Minibinder design against a DUF1376 domain-containing protein

The target is a DUF1376 domain-containing protein from Oxalobacteraceae.

Target sequence: MVATRKKKADIWMPLYVSDYLAATMHLSAEQHGAYLLLLMVAWKSEGRLPNDPVQLQAISRLNPVRWKANEAALKAFFFVTSEYWINNRLREELAKANRITEAKARSGRKGAAARWQIDGERMPN

Starting binder sequence: SKEDNEKLLKEIEKALKKLEKAMEEGEISASVVQRLANQASYSIIFYFVDSRELAKLSLQLYDIGVEVGQGADAEEAAERLEEVFKEVIRVLRR

Predicted structure:
Amino acid sequence: MVATRKKKADIWMPLYVSDYLAATMHLSAEQHGAYLLLLMVAWKSEGRLPNDPVQLQAISRLNPVRWKANEAALKAFFFVTSEYWINNRLREELAKANRITEAKARSGRKGAAARWQIDGERMPN
Amino acid sequence: SKEDNEKLLKEIEKALKKLEKAMEEGEISASVVQRLANQASYSIIFYFVDSRELAKLSLQLYDIGVEVGQGADAEEAAERLEEVFKEVIRVLRR
Repeated sequence: MVATRKKKADIWMPLYVSDYLAATMHLSAEQHGAYLLLLMVAWKSEGRLPNDPVQLQAISRLNPVRWKANEAALKAFFFVTSEYWINNRLREELAKANRITEAKARSGRKGAAARWQIDGERMPN
Repeated sequence: SKEDNEKLLKEIEKALKKLEKAMEEGEISASVVQRLANQASYSIIFYFVDSRELAKLSLQLYDIGVEVGQGADAEEAAERLEEVFKEVIRVLRR
């Protein structure tokens, strides 16, 4: 099997301080911690997390009581389907990072939707 | 995926062997238990196996690490850790 090419997303995740703080001024320290953990795992998982409370609790390190207390605040940062919690800002940043790496590895760029996915862009998967 | 399950299985089996060796040699400490528990808990999440069963076991591993870091008895924690490792292996082998 072909070894997975190391992507920028496997090394570091961009966090834009002003944007993050502006969007999260209402979060508690507990919510910030949970949100960062969710973001980091989503970053490694193509911008999506399973829509499964047990798995989300494991990722965020919130027990069931704390998860229930904080779920709504965390969920607001995601587009939620029956299968996934999707963070469109992360998918945009991930696509940007992968375009640089993939363009060097591949000739053409399929679907020339640049920044399409946080606010109406095509999602990669 | 089956490949991700195999990689995770190998990591947990290796961790279990390390733990059992430390227990046999009387070399259990809070730091050894915490390190093995935390690494295993992270590995389950890292491979993103999309398994509710494994997610629950990851939380148990995390709890062991927290408890031993807060002063829980390391030898009792090591026995709990061994049991959880065996359960992870059983789930992965199904």

All structures and effects on binding described here are computed, not measured.

The first trial, F48Q, ranks lower than the starting design. F48 sits in the binder's loop between helices 2 and 3, where its ring rests against target S45 and P50. With glutamine there, the model cannot place the binder reliably. A flexible, polar amide is probably a poor substitute for a broad hydrophobic ring lying against a proline. The starting design remains the current lead.

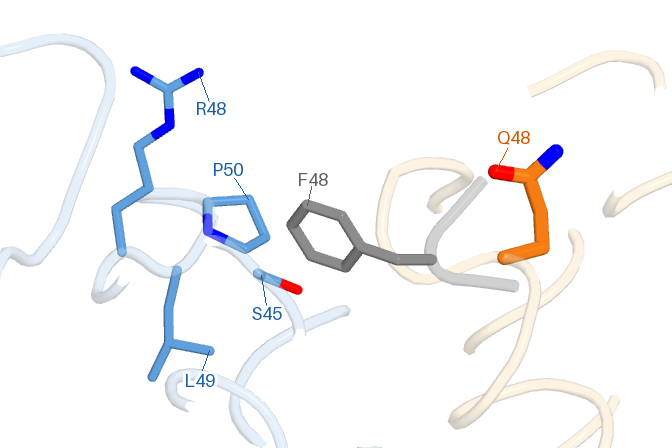
F48Q near target S45, R48, L49 and P50, with the old side chain in gray, the new one in orange and target residues in blue. Dashes in these pictures mark polar contacts in a single prediction; some don't hold up in repeat predictions, and the text doesn't count them.

E3D, in binder helix 1, leaves the prediction about where it was. Neither glutamate nor the shorter aspartate keeps up a contact with the target, so the mutation preserves the charge at a position with little apparent role. Elsewhere, binder L59 loses touch with target Q57 at no evident cost. The mutation is not kept.

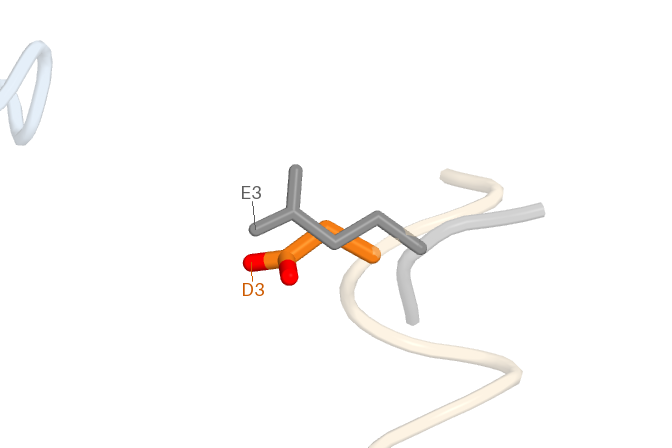
E3D, with the old binder laid onto the new pose and no target residue close enough to draw.

With I45V, the design ranks about level with the current lead. In binder helix 2, I45 lies against target V41, A58 and I59, a hydrophobic patch on the target's helices. Valine, one carbon smaller, no longer reaches V41 but still meets A58 and I59, which appears to be enough. The lead keeps isoleucine.

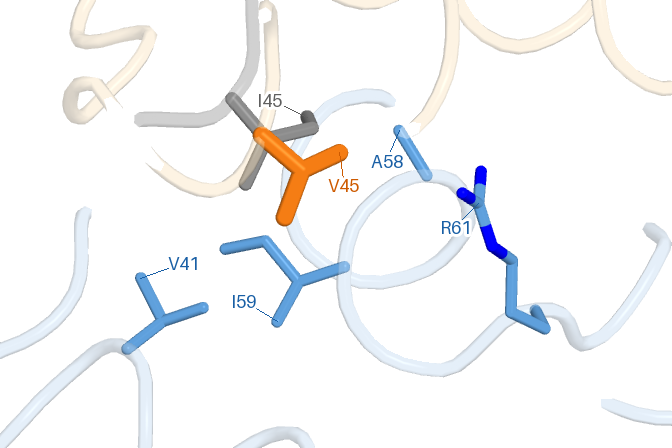
I45V beside target V41, A58, I59 and R61.

A55I is disfavored by the calculation. The alanine, in binder helix 3, fits against target V54 and Q55, whereas the isoleucine variant has no dependable binding pose. The likely reason is space: where a methyl group already touches the target helix, a large branched side chain could push the two proteins apart. Alanine stays.

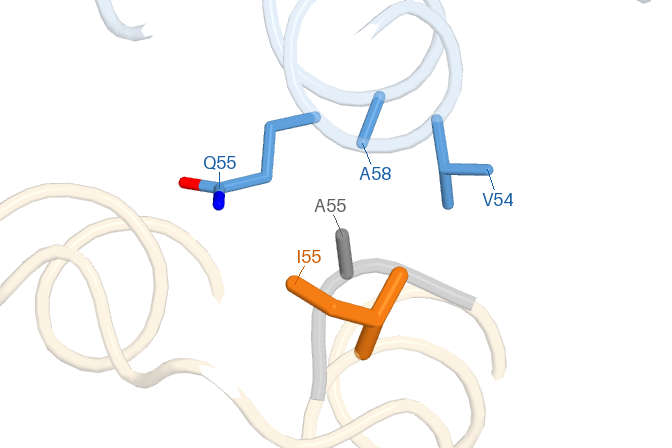
A55I beside target V54, Q55 and A58.

R52E comes out roughly even in the prediction. Binder R52, in helix 3, forms a salt bridge with target D52 and leans on target V54. Glutamate keeps the V54 contact but puts a negative charge close to the aspartate, and binder L59 loses its contact with target Q57. Replacing attraction with repulsion would normally carry a cost, and the contacts do not explain why none appears. The current lead is unchanged.

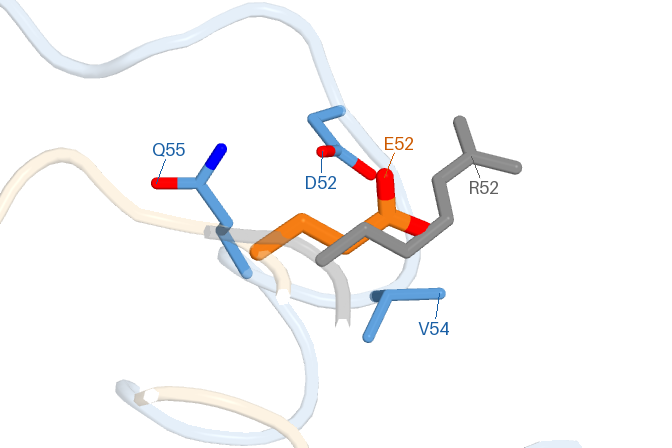
R52E with target D52, V54 and Q55.

The calculation is indifferent to D50Q. In the binder's loop, D50 makes a hydrogen bond to target Q55, while glutamine only grazes target S45, P50 and Q55. This suggests that the aspartate's hydrogen bond contributes little, as often happens when water can serve as an alternative partner. The mutation is set aside.

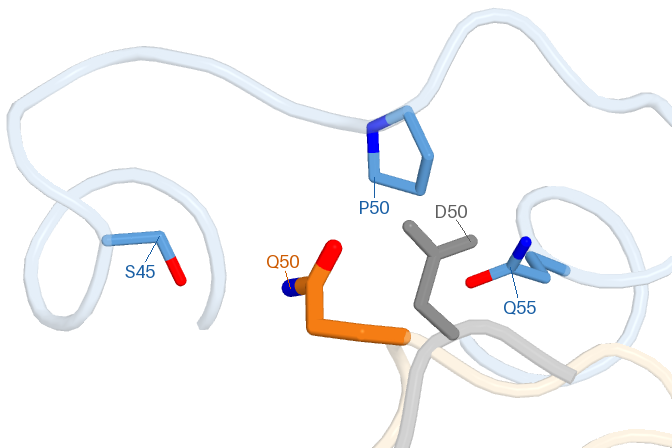
D50Q near target S45, P50 and Q55.

Y62D is expected to make a stronger binder. The tyrosine in binder helix 3 rests against R61, in a loop of the target, and aspartate replaces that contact with a salt bridge. The arginine's positive charge seems better served by a carboxylate than by an aromatic ring. The Y62D design becomes the current lead.

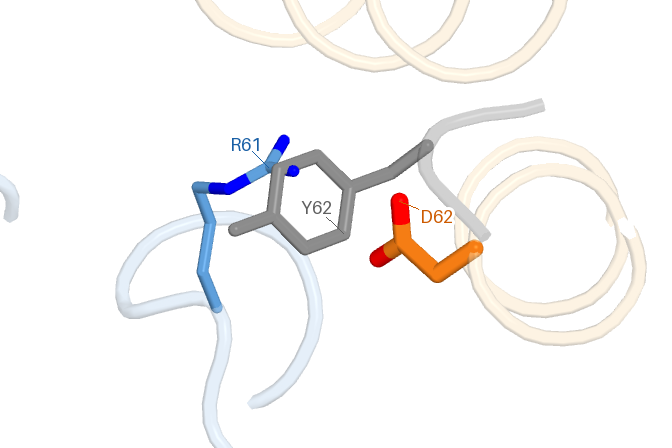
Y62D next to target R61.

S51L/A55V ranks far below the current lead. Before the mutations, binder loop residue S51 makes a backbone hydrogen bond to target Q55, and binder A55 sits against target V54 and Q55. Afterward, the model finds no convincing arrangement of the complex. Both mutations add bulk beside the same target helix, so crowding is plausible and would agree with A55I, but the blame cannot be assigned to either alone. Neither is kept.

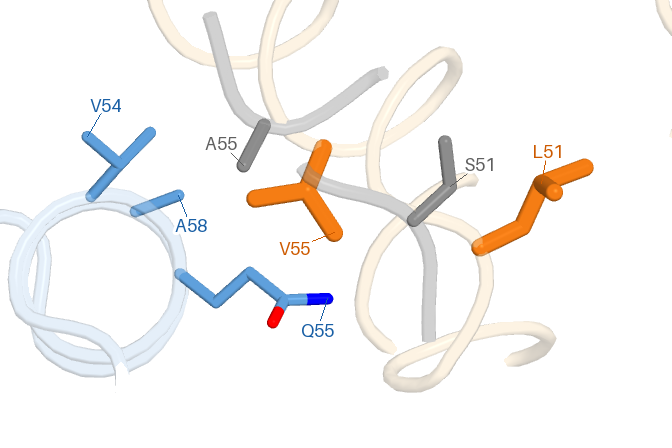
S51L/A55V, with target V54, Q55 and A58.

E3Q makes the design about as likely to bind as the current lead, by the model. Binder E3 now brushes A3 and T4 near the target's N terminus, and glutamine brushes only A3. Removing the charge matters no more than shortening the side chain did, consistent with a position on the fringe of the complex. Glutamate stays.

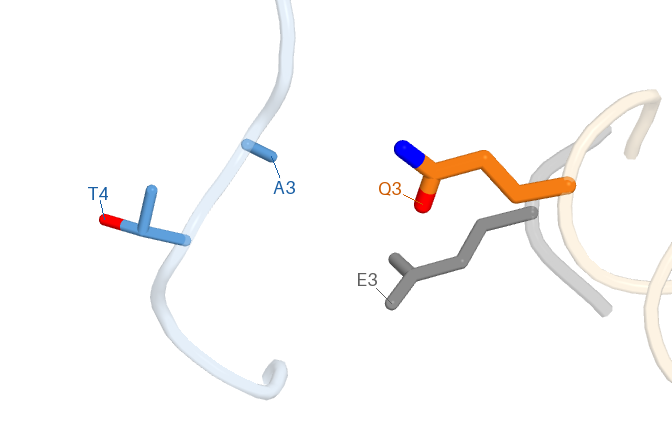
E3Q near target A3 and T4.

R52E, this time on the lead carrying Y62D, comes out far behind in the prediction. The arginine again pairs with target D52 and contacts target V54, but the glutamate variant now has no reliable pose. Charge repulsion is an obvious suspect, yet it cannot be the whole story, since the starting design tolerates the same mutation. The two backgrounds differ only at binder position 62, and the contacts leave this dependence unexplained. R52 is retained.

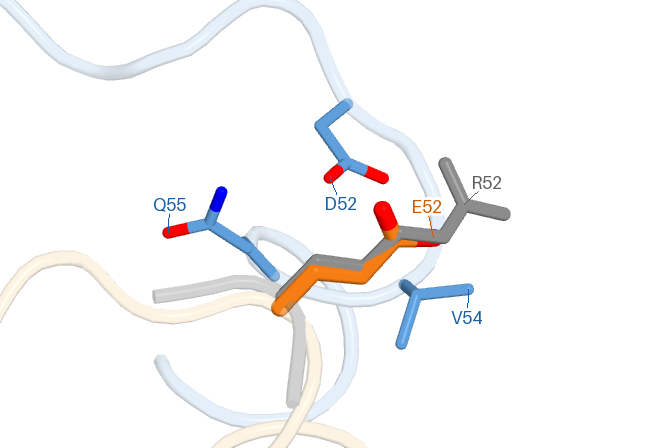
R52E in the Y62D background, with target D52, V54 and Q55.

Y42M/D50G is favored by the calculation. In binder helix 2, Y42 only skims target R61, whereas methionine settles against both L37 and R61 of the target. In the binder's loop, D50 has by now only faint contact with target P50 and Q55, and glycine makes a backbone hydrogen bond to Q55. Binder N38, F46 and V49 gain contacts with target R61, K44 and P50, respectively, while binder F48 lets go of target V41, P50 and I59. A flexible hydrophobic side chain and a more pliable loop could each improve the fit, and this trial does not separate them. Both mutations join Y62D in the current lead.

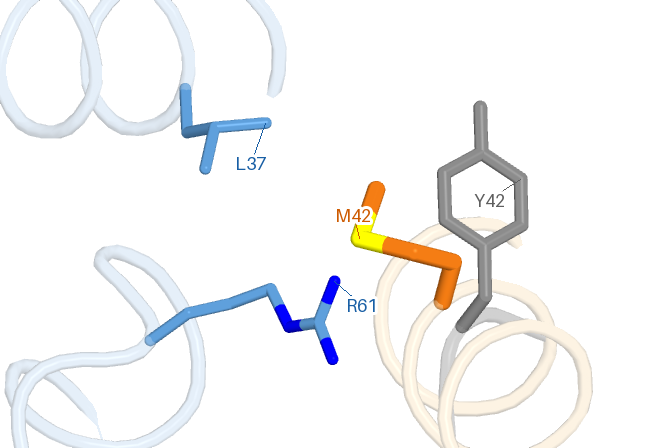
Y42M, from the Y42M/D50G pair, beside target L37 and R61.

M42A is expected to be a much weaker binder. Alanine is too short to maintain methionine's contacts with target L37 and R61. Binder N38 also loses its hydrogen bond and packing with R61, and binder V49 leaves target P50. Binder F48 returns to target V41, P50 and I59, evidently without making up the loss. Position 42 appears to need a side chain that reaches the target, although this does not establish how much of the preceding gain comes from methionine. M42 stays.

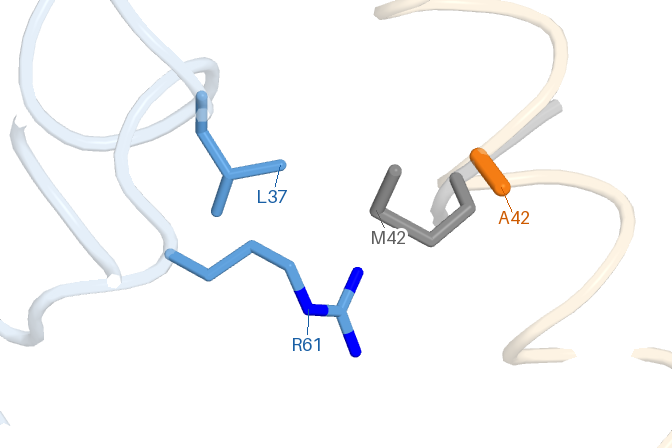
M42A beside target L37 and R61.

The reversion D62Y ranks far lower than the current lead. The salt bridge to target R61 gives way to tyrosine packing, and the binder shifts on the target. Binder N38 loses its hold on R61 and binder M42 comes away from target L37, while binder K56 picks up target V54. Aspartate has now outranked tyrosine in two backgrounds, which suggests that its charge pair helps position the surrounding interface. The lead keeps D62.

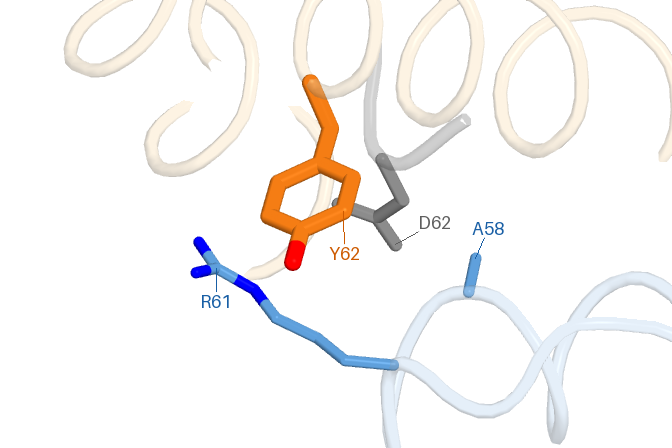
D62Y with target A58 and R61.

G50Q/D62A makes the design much less likely to bind, by the model. In the current lead, the backbone of binder G50 bonds to target Q55 and binder D62 pairs with target R61. The double mutant cannot be placed with any certainty. Losing the salt bridge is a plausible cause given D62Y, and glutamine at position 50 is tolerated in the starting design. Still, glycine may matter in this background, so the cause remains unresolved. Both mutations are dropped.

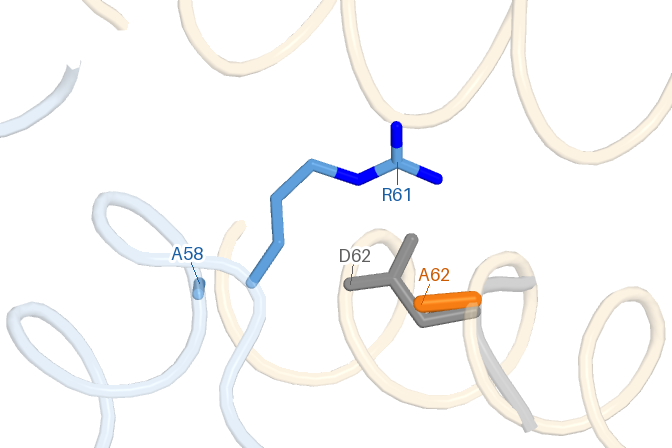
D62A, from G50Q/D62A, with target A58 and R61 and the variant laid onto the earlier design's pose.

F46K comes out far ahead in the prediction. The phenylalanine in binder helix 2 lies against target K44, which the new lysine hardly touches. Around it, binder I45 gains target R61 and binder F48 regains target V41 and P50. Meanwhile, binder N38 stops packing against R61, binder V49 leaves P50, and the backbone bond from binder G50 to target Q55 disappears. One lysine near another offers no obvious attraction, so the local contact does not explain the gain. Removing the ring may let the neighboring hydrophobic residues seat better. F46K is carried into the current lead.

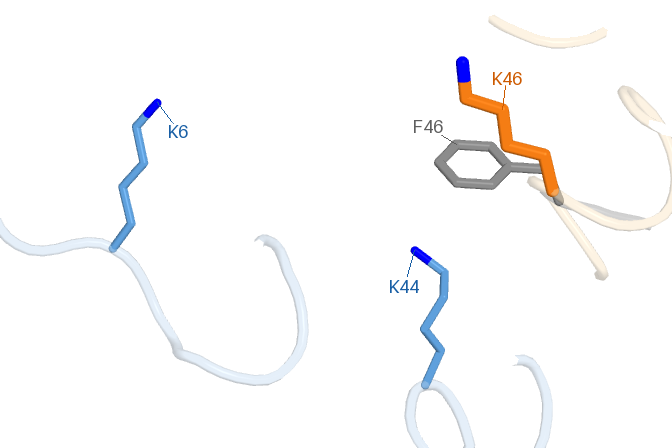
F46K near target K6 and K44.

V68A has no appreciable effect on the ranking. This position in binder helix 3 has no lasting contact with the target as either valine or alanine, so trimming it presumably leaves the binding surface intact. The lead retains valine.

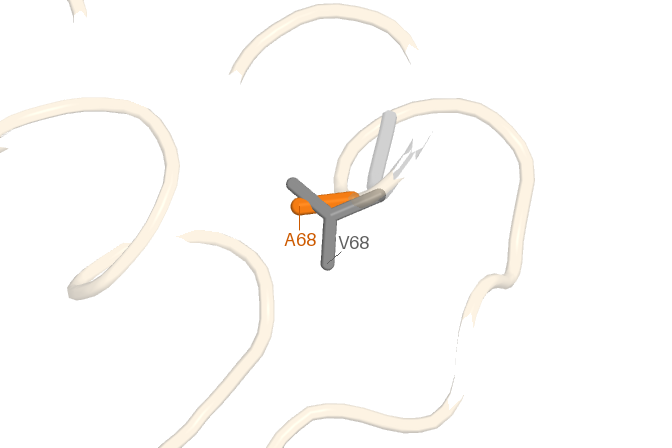
V68A, with no target residue close enough to draw.

With L59F, the design falls behind the current lead in the prediction. Leucine in binder helix 3 lies on target Q57 and A58, and phenylalanine keeps those contacts while extending to target V54. Binder K56 also gains V54. Around target R61, however, binder N38 loses its hydrogen bond, binder S41 forms one instead, and binder I45 loses contact. The larger ring may disturb the fit around the arginine by more than its extra packing is worth. Leucine stays.

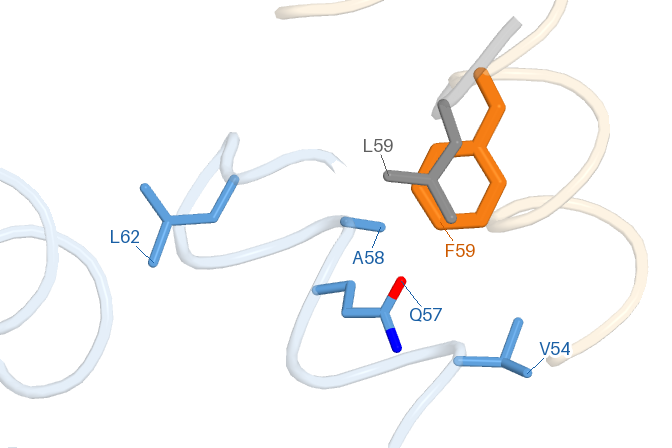
L59F with target V54, Q57, A58 and L62.

A55E/L59K is strongly disfavored by the calculation. Binder A55 and L59 sit a turn apart in helix 3 and together cover target V54, Q55, Q57 and A58. With both mutated, the model offers no trustworthy pose. Long, charged side chains are probably hard to bury against this largely nonpolar stretch, though either mutation or both could be responsible. Neither is adopted.

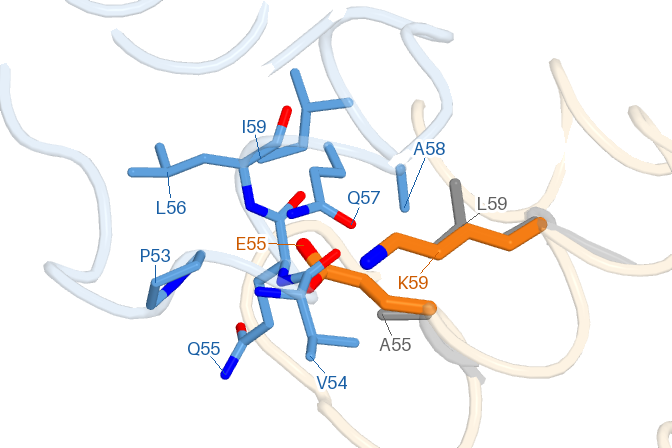
A55E/L59K beside target residues P53 through I59, with the variant laid onto the earlier design's pose.

The best design overall carries Y42M/F46K/D50G/Y62D. It ranks far higher than the starting design, and its interface is predicted with confidence.

Final binder sequence: SKEDNEKLLKEIEKALKKLEKAMEEGEISASVVQRLANQASMSIIKYFVGSRELAKLSLQLDDIGVEVGQGADAEEAAERLEEVFKEVIRVLRR

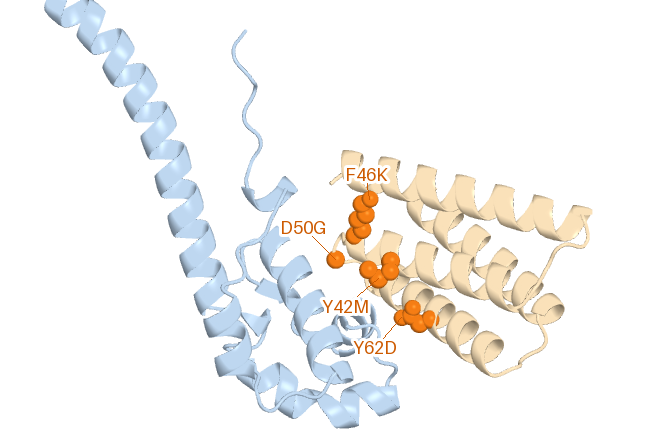
The whole final complex, with the target in pale blue, the binder in pale orange and side chains that differ from the start as orange spheres.

Against this target, the predictions favor a binder that surrounds target R61 with both polar and nonpolar partners. Binder position 62 does best with aspartate, which forms a salt bridge to the arginine. Binder N38 adds a hydrogen bond, and binder M42 and I45 pack alongside. Position 42 favors the reach of methionine, which also meets target L37, over a short alanine.

The rest of the modeled interface is mostly a close hydrophobic fit. Binder I45 covers target A58 and I59, and valine is tolerated there in the starting design. Binder F48 lays its ring against target V41, P50, Q55 and I59. A small alanine at binder position 55 suits target V54 and Q55, and leucine at binder position 59 suits target Q57 and A58. Arginine is the safer choice at binder position 52, opposite target D52. Lysine is strongly preferred to phenylalanine at binder position 46 despite making little contact, while glycine at position 50 is carried along without separate evidence of its value. Binder positions 3 and 68 are insensitive to the substitutions tried.

The calculations argue against glutamine in place of binder F48, extra bulk at binder positions 55 or 59, charges at both of those positions together, and giving up the aspartate that faces target R61. They also caution against trusting a neutral result in a new background: reversing the charge at binder position 52 is tolerated at the start but heavily disfavored once binder D62 is present.